# Mutating a nanobody against 16S rRNA aminocarboxypropyltransferase

The target was 16S rRNA aminocarboxypropyltransferase.

Target sequence: MIRLYAFRDNSCDPRKCTVKRMEKWEMVRVVDSLDRIPRSSLILDPTAEQALSPADRGIPSITALDCSWEVLDTRTIKRWPTRRALPYLVAANPVNFGRPLRLTSVEAFAAALYILGEEDQARQVLSKFNWGLHFLELNAEPLGEYAAAKNSAEVVEIQSYYL

Starting nanobody (VHH), numbered sequentially along the chain: EVQLVESGGGVVQPGGSLRLSCAASGFSISGFGMYWYRQAAGIERELIARINGRDITWYVDSVKGRFTISRDNSENTMYLQMNSLRAEDTGLYYCAKFRLIPDTFDQEEIWGQGTLVTVSS

Computed backbone of the complex, before any changes:
Amino acid sequence: MIRLYAFRDNSCDPRKCTVKRMEKWEMVRVVDSLDRIPRSSLILDPTAEQALSPADRGIPSITALDCSWEVLDTRTIKRWPTRRALPYLVAANPVNFGRPLRLTSVEAFAAALYILGEEDQARQVLSKFNWGLHFLELNAEPLGEYAAAKNSAEVVEIQSYYL
Amino acid sequence: EVQLVESGGGVVQPGGSLRLSCAASGFSISGFGMYWYRQAAGIERELIARINGRDITWYVDSVKGRFTISRDNSENTMYLQMNSLRAEDTGLYYCAKFRLIPDTFDQEEIWGQGTLVTVSS
């Protein structure tokens, strides 16, 4: 089990309600201050230069930034040395169904957990959403390949076959 | 300039067939993922078929066994063969390609204009 954190503020997109539902089920710790996020946490950052990969296994927690990236100072995020972008995946949520890289927070957590070897936890968080487990079916091939990759460079190579 | 152009849509009776084409220009389709989406009225676009750069295919359950995605690299064109068409297959069909913005993990979306398929008796 990997601990999950979400930073959420008043700028939240209504489509980010998946974090509130995860919090209701005690699957994520929601914080309203960046100072409450451990320095050791892996930050899911779409602007990161390094893709998440199995080389990141063993990290103590994952943090999603469930807010508009317009409100985040990019220099502030550099306080966390482990920042990773998710590789190419397709959304299953009803707002962005079939759109690549338009994942809800729960989809982002599930992809990260799956790649890090926590498939049971990934299924658990997705199971709280009617469409959630379809995310794993929709992305079965690329997720399986990413989870079997050695490192970030191999994840980047794999995603090129889907781009 | 990168462009996708769909063609081959039309009106067909239930049980009929259509072959859609997606002609690419400005890039080679060889070695890349290519995608078919459809959009019924009042509904979000749904991914219905994917062929990756190694020609591994994926289909949504509702079209599996009836639709076949393929590509012809010499013509730089992707196809969707649609057989045993049903009324619920009616919609606007789009081809798509996605490209990483250099030095990021964000993406550029390249869509065609769409081609209309109408299945009616």

All structures and binding outcomes here were computed predictions, and none was checked by experiment.

## Trial 1: leucine in place of Phe105

With leucine in place of Phe105 in the binder's CDR3, predicted binding was essentially unchanged. The phenylalanine had rested against target residues Ala48, Glu49, Gln50, Ala51, Ala85 and Val156, whereas the leucine was modelled on a different patch, formed by Pro46, Thr47 and Trp69. The new packing may have compensated for the old. The starting sequence remained the working design.

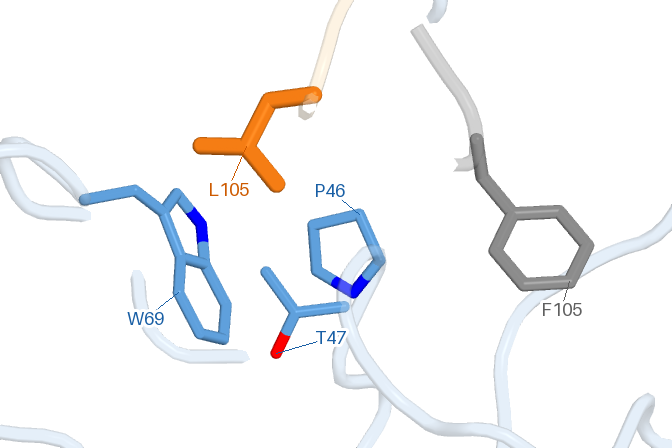
Leucine (orange) in place of Phe105 (gray), with target Pro46, Thr47 and Trp69 in blue and the old binder laid onto the new pose. Each close-up shows one of several predicted models, with close polar atoms joined by dashes; some don't hold up in repeat predictions, and the text doesn't count them.

## Trial 2: valine in place of Gly31

Valine in place of Gly31 in CDR1 scored far below the working design. The glycine had only grazed target Ser160 and Tyr161, yet the valine variant could not be placed on the target with confidence. Lost contacts therefore explained little. Glycine allows backbone shapes that a branched residue resists, and the loop may have needed one of them. Gly31 was kept.

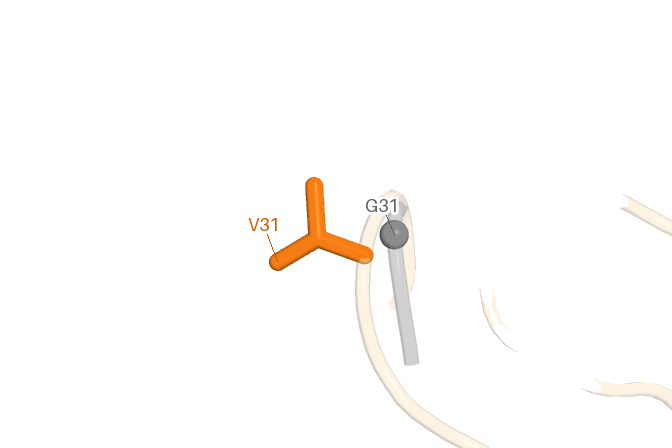
Valine in place of Gly31, with no target residue close enough to be drawn.

## Trial 3: asparagine in place of Lys97

Asparagine in place of Lys97, at the base of CDR3, was predicted to weaken binding severely. The lysine had made only marginal contact with target Leu163, and without it no reliable model of the complex emerged. So light a contact did not account for the loss, which suggested that the lysine helped to support the binder's own loops. The mutation was dropped.

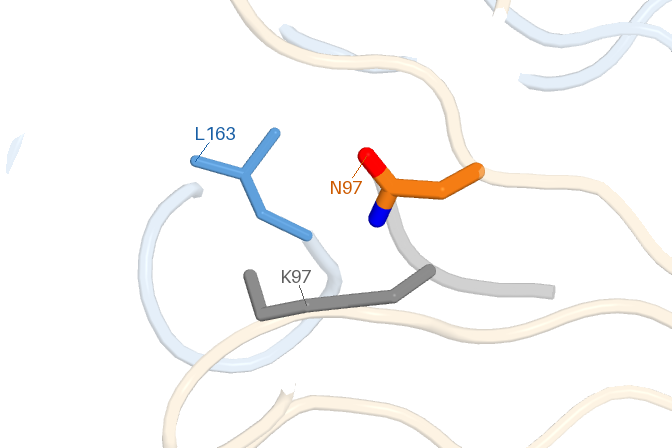
Asparagine in place of Lys97, shown with target Leu163.

## Trial 4: leucine in place of Asp106

Leucine in place of Asp106 in CDR3 gave a better predicted binder. The aspartate had sat at the fringe of target Leu101 and Arg102 without forming a salt bridge. The leucine instead settled against target Pro46, and the neighbouring binder residue Phe105 gained contact with target Gln159. A charge that was doing little had apparently been exchanged for a nonpolar side chain suited to the proline ring. This variant became the working design.

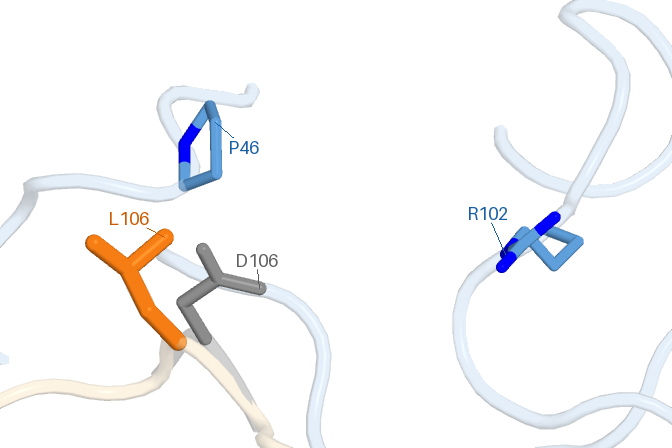
Leucine in place of Asp106, shown with target Pro46 and Arg102.

## Trial 5: leucine in place of Tyr35

Predicted binding was reduced by leucine in place of Tyr35 in CDR1. The tyrosine had packed against target Tyr88 and formed hydrogen bonds to that residue and to the backbone of target Tyr162. Leucine, which is shorter and has no hydroxyl, scarcely reached Tyr88. Binder Phe98 picked up contact with Tyr88, but this evidently did not replace what the tyrosine's ring and hydroxyl had supplied. Tyr35 stayed.

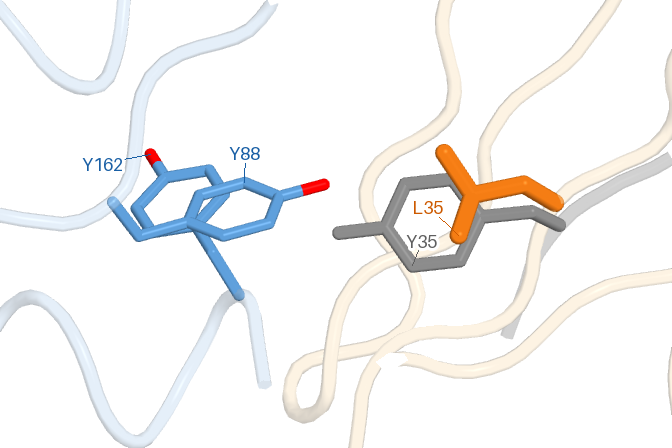
Leucine in place of Tyr35, shown with target Tyr88 and Tyr162.

## Trial 6: valine in place of Arg54

Valine in place of Arg54 in CDR2 made a much poorer predicted binder. In the working design, the arginine formed a salt bridge with target Glu145 and lay against target Tyr161, both on helices. The valine variant had no dependable bound position. A short, neutral side chain offers neither the charge nor the reach of arginine, so the mutation probably removed an anchor. It was not carried forward.

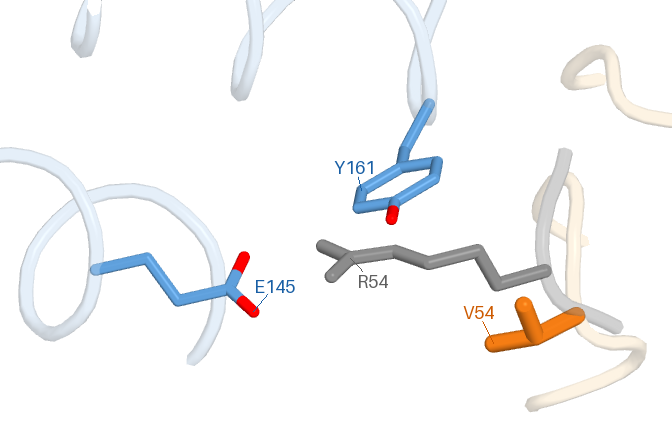
Valine in place of Arg54, shown with target Glu145 and Tyr161.

## Trial 7: lysine in place of Phe32

Lysine in place of Phe32 in CDR1 was predicted to strengthen binding. Both side chains packed against target Leu163, so the contacts did not explain the gain. The hydrocarbon stem of lysine can provide nonpolar contact while its tip stays in water. Its positive charge may also have suited the end of the target chain at Leu163, although no salt bridge was modelled. Lys32 joined Leu106 in the working design.

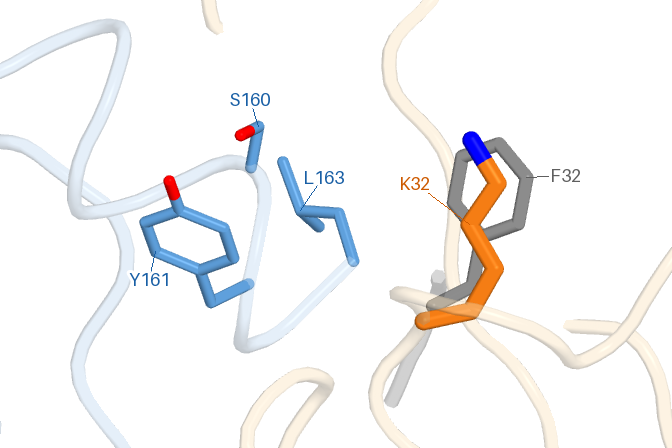
Lysine in place of Phe32, shown with target Ser160, Tyr161 and Leu163.

## Trial 8: threonine in place of Asn52

Threonine in place of Asn52 in CDR2 sharply reduced predicted binding. The asparagine had both touched target Tyr162 and hydrogen-bonded to it, and threonine kept only the packing. Elsewhere, binder Lys32 lost contact with target Leu163, and binder Arg50 lost its hydrogen bond to the backbone of target Leu138. Although threonine is polar, its shorter, branched shape probably could not reproduce the amide's geometry and may have shifted the surrounding loops. Asn52 was retained.

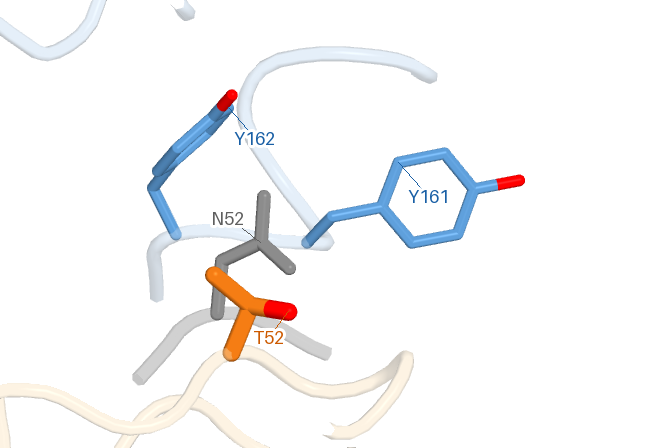
Threonine in place of Asn52, shown with target Tyr161 and Tyr162.

## Trial 9: tryptophan in place of Leu100

The variant with tryptophan in place of Leu100 in CDR3 scored far below the working design. Leucine had rested on target Leu163, while tryptophan reached Tyr88, Leu101 and Gln159 as well. However, binder Phe105 lost contact with target Gln159, and the binder's framework residue Glu46 came away from target Phe97. The bulky ring seemed to gain its contacts by crowding the site and disturbing the wider fit. The mutation was set aside.

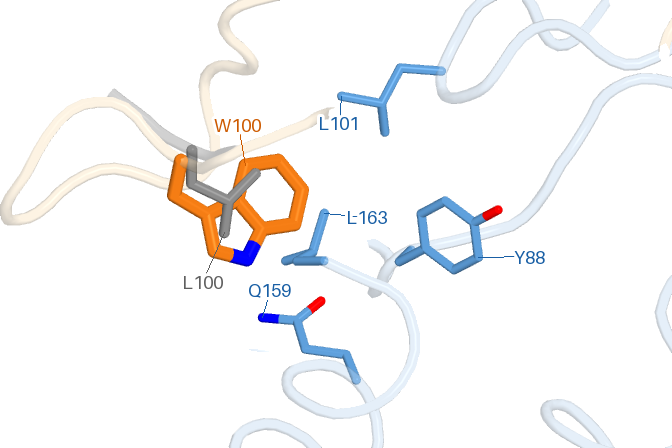
Tryptophan in place of Leu100, shown with target Tyr88, Leu101, Gln159 and Leu163.

## Trial 10: serine in place of Ile56

Predicted binding improved with serine in place of Ile56 in CDR2. The isoleucine had pressed a nonpolar side chain against target Glu141, whereas the serine made a hydrogen bond to it. A small hydroxyl donor was plausibly a better neighbour for the carboxylate. The gain came even though binder Arg50 lost its hydrogen bond to the backbone of target Leu138, suggesting that this bond was dispensable. Ser56 entered the working design.

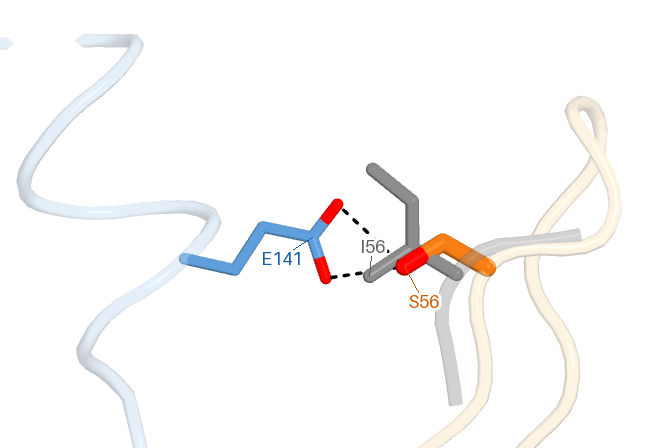
Serine in place of Ile56, shown with target Glu141.

## Trial 11: aspartate in place of Glu109

Aspartate in place of Glu109 in CDR3 scored about level with the working design. The glutamate had formed salt bridges with target Arg99 and Arg102. Aspartate, with the same charge on a shorter side chain, only brushed Arg102, and binder Glu46 also lost contact with target Phe97. The salt bridges may have contributed little overall, as often happens when water competes for charged groups. Glu109 was left in place.

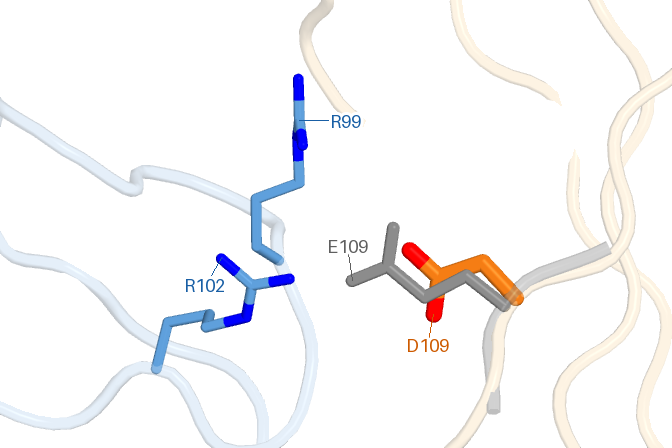
Aspartate in place of Glu109, shown with target Arg99 and Arg102.

## Trial 12: aspartate in place of Leu100

Aspartate in place of Leu100 in CDR3 made little difference to predicted binding. The leucine's packing against target Leu163 gave way to glancing contact with Gln159 and Leu163, while binder Val60 gained contact with target Phe97. Taken together with the tryptophan trial, this suggested that position 100 was more sensitive to excess bulk than to the loss of a nonpolar side chain. The working design kept its leucine.

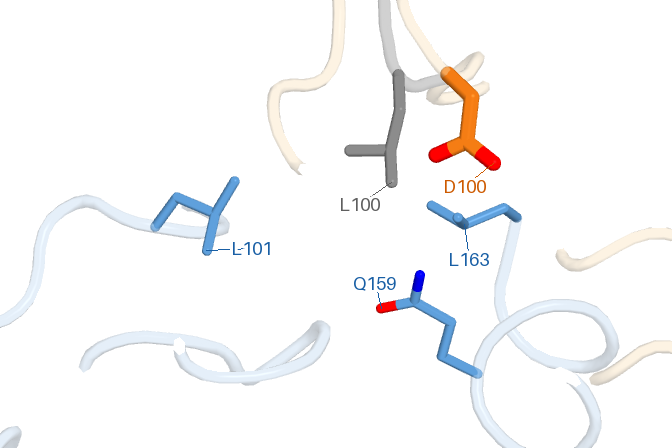
Aspartate in place of Leu100, shown with target Leu101, Gln159 and Leu163.

## Trial 13: leucine in place of Phe105, in a new background

Leucine in place of Phe105, now alongside Lys32, Ser56 and Leu106, again left predicted binding about the same. The phenylalanine had covered target Gln50, Ala51, Ala85, Val156 and Gln159. This time the leucine stayed on that patch, adding Glu49 but losing Val156 and Gln159. Binder Phe98 and Leu106 gained contact with target Tyr88 and Thr47, respectively, and binder Glu109 lost its salt bridge to target Arg102. The two leucine trials implied that this CDR3 position did not require an aromatic ring. With no gain, Phe105 stayed.

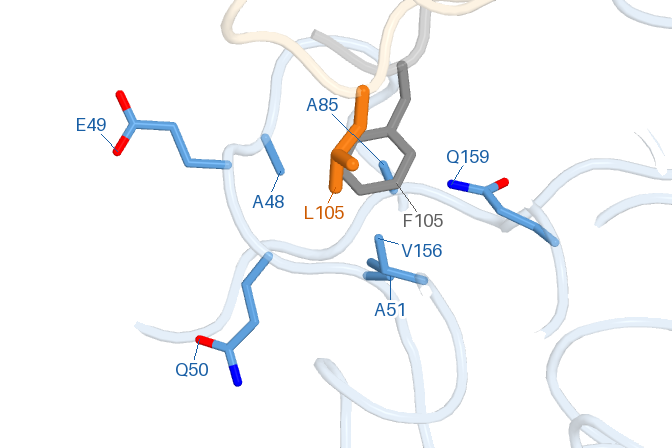
Leucine in place of Phe105, shown with target Ala48, Glu49, Gln50, Ala51, Ala85, Val156 and Gln159.

## Trial 14: arginine in place of Lys32

Arginine in place of Lys32 in CDR1 gave a comparable predicted binder. Like the lysine, it lay against target Leu163. Both residues carry a positive charge on a long, flexible stem, so the tie fitted the idea that these shared features suited the position better than the original phenyl ring. Lys32 remained in the working design.

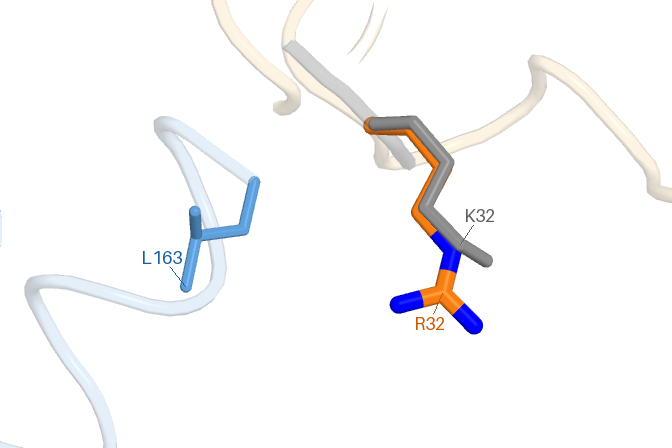
Arginine in place of Lys32, shown with target Leu163.

## Trial 15: valine in place of Gln107

Valine in place of Gln107 in CDR3 was predicted to boost binding. The glutamine had hydrogen-bonded to the backbone of target Pro100 and touched target Leu101. Valine gave up the hydrogen bond and nestled against both residues. Binder Phe98 also gained contact with target Tyr88, as did binder Glu109 with target Pro100. A compact nonpolar side chain probably let CDR3 fit more closely to this hydrophobic stretch of target loop. Val107 was carried forward.

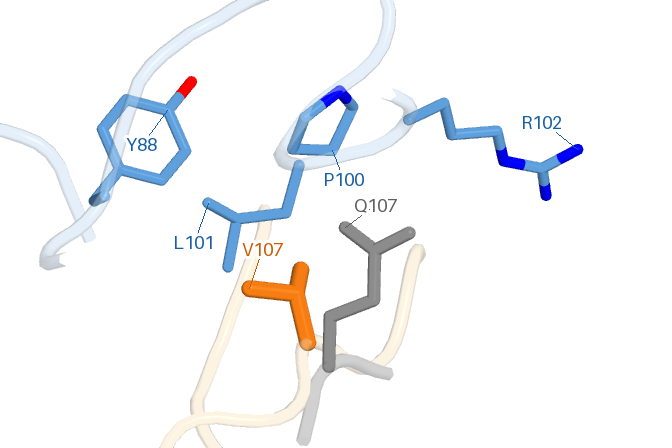
Valine in place of Gln107, shown with target Tyr88, Pro100, Leu101 and Arg102.

## Trial 16: leucine in place of Gly53

Leucine in place of Gly53 in CDR2 was predicted to diminish binding greatly. The glycine's main-chain hydrogen bond to the backbone of target Tyr161 survived, and the leucine added packing against that residue. Binder Leu47 also met target Phe97, and binder Arg50 regained its bond to the backbone of target Leu138. Against this, binder Lys32, Tyr35 and Glu46 lost their packing with target Leu163, Tyr88 and Phe97, respectively. Inserting a side chain where the backbones met so closely may have tilted the binder out of position. Gly53 was kept.

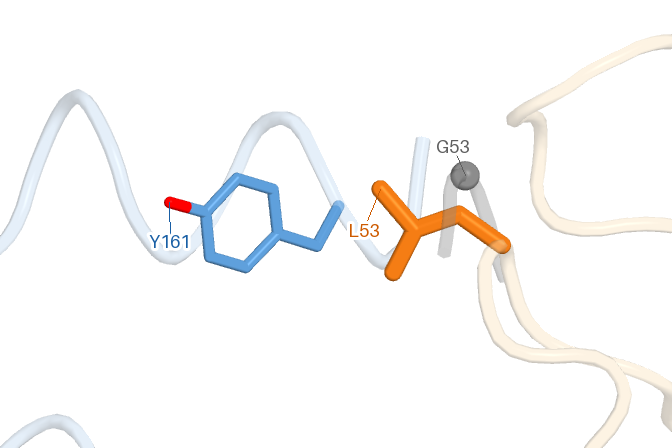
Leucine in place of Gly53, shown with target Tyr161.

## Trial 17: isoleucine in place of Glu109

Predicted binding held roughly steady with isoleucine in place of Glu109 in CDR3. The salt bridges to target Arg99 and Arg102 disappeared, while contact with target Pro100 remained. Binder Val107 gained contact with target Leu163, and binder Phe105 lost its contact with target Gln159. As with aspartate at this position, the result suggested that the salt bridges added little. The mutation was not adopted.

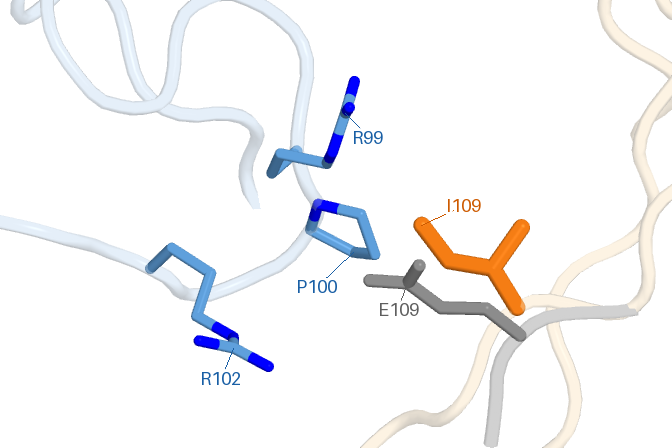
Isoleucine in place of Glu109, shown with target Arg99, Pro100 and Arg102.

## The final design

The best design carried lysine in place of Phe32, serine in place of Ile56, leucine in place of Asp106 and valine in place of Gln107. It scored far above the starting nanobody, and its interface was predicted with confidence.

Final sequence: EVQLVESGGGVVQPGGSLRLSCAASGFSISGKGMYWYRQAAGIERELIARINGRDSTWYVDSVKGRFTISRDNSENTMYLQMNSLRAEDTGLYYCAKFRLIPDTFLVEEIWGQGTLVTVSS

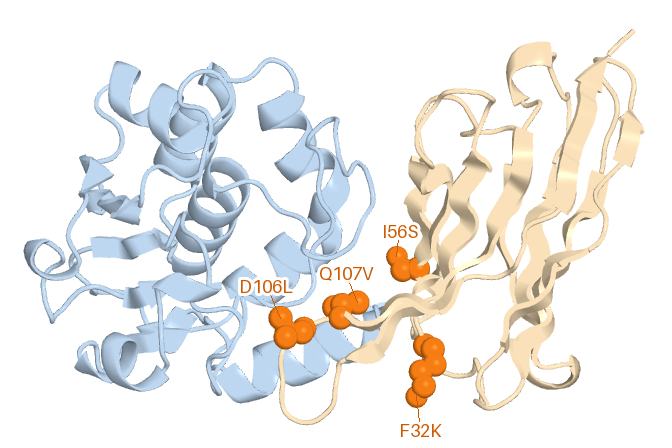
The whole final complex, with the target in pale blue, the binder in pale orange and the side chains that differ from the start as orange spheres.

## What the predictions favored for this target

The core of the modelled interface lay where CDR1 and CDR2 met the end of the target chain. The predictions favored binder Tyr35, with its ring on target Tyr88 and hydrogen bonds to Tyr88 and Tyr162. They also favored the amide of binder Asn52 at target Tyr162 and the long, positive side chain of binder Arg54 at target Glu145 and Tyr161. Nearby, a small hydrogen-bond donor at binder position 56 suited target Glu141, and lysine or arginine at position 32 suited the site beside target Leu163.

In CDR3, the predictions favored nonpolar side chains against the target's loops, with leucine at position 106 on target Pro46 and valine at position 107 on target Pro100 and Leu101. Binder position 105 accepted phenylalanine or leucine, position 100 accepted leucine or aspartate, and position 109 did not need its charge. Binder Tyr37, Arg50, Trp58 and Phe98 also contacted the target, but they were never mutated, so their preferences remained unknown.

The changes to avoid, according to the predictions, were shorter, branched replacements that removed the polar bonds of binder Tyr35, Asn52 or Arg54, and added bulk at binder Gly53 or Leu100, even when it created new contacts. The predictions also favored keeping binder Gly31 and Lys97, which hardly touched the target but may have held the binding loops in shape.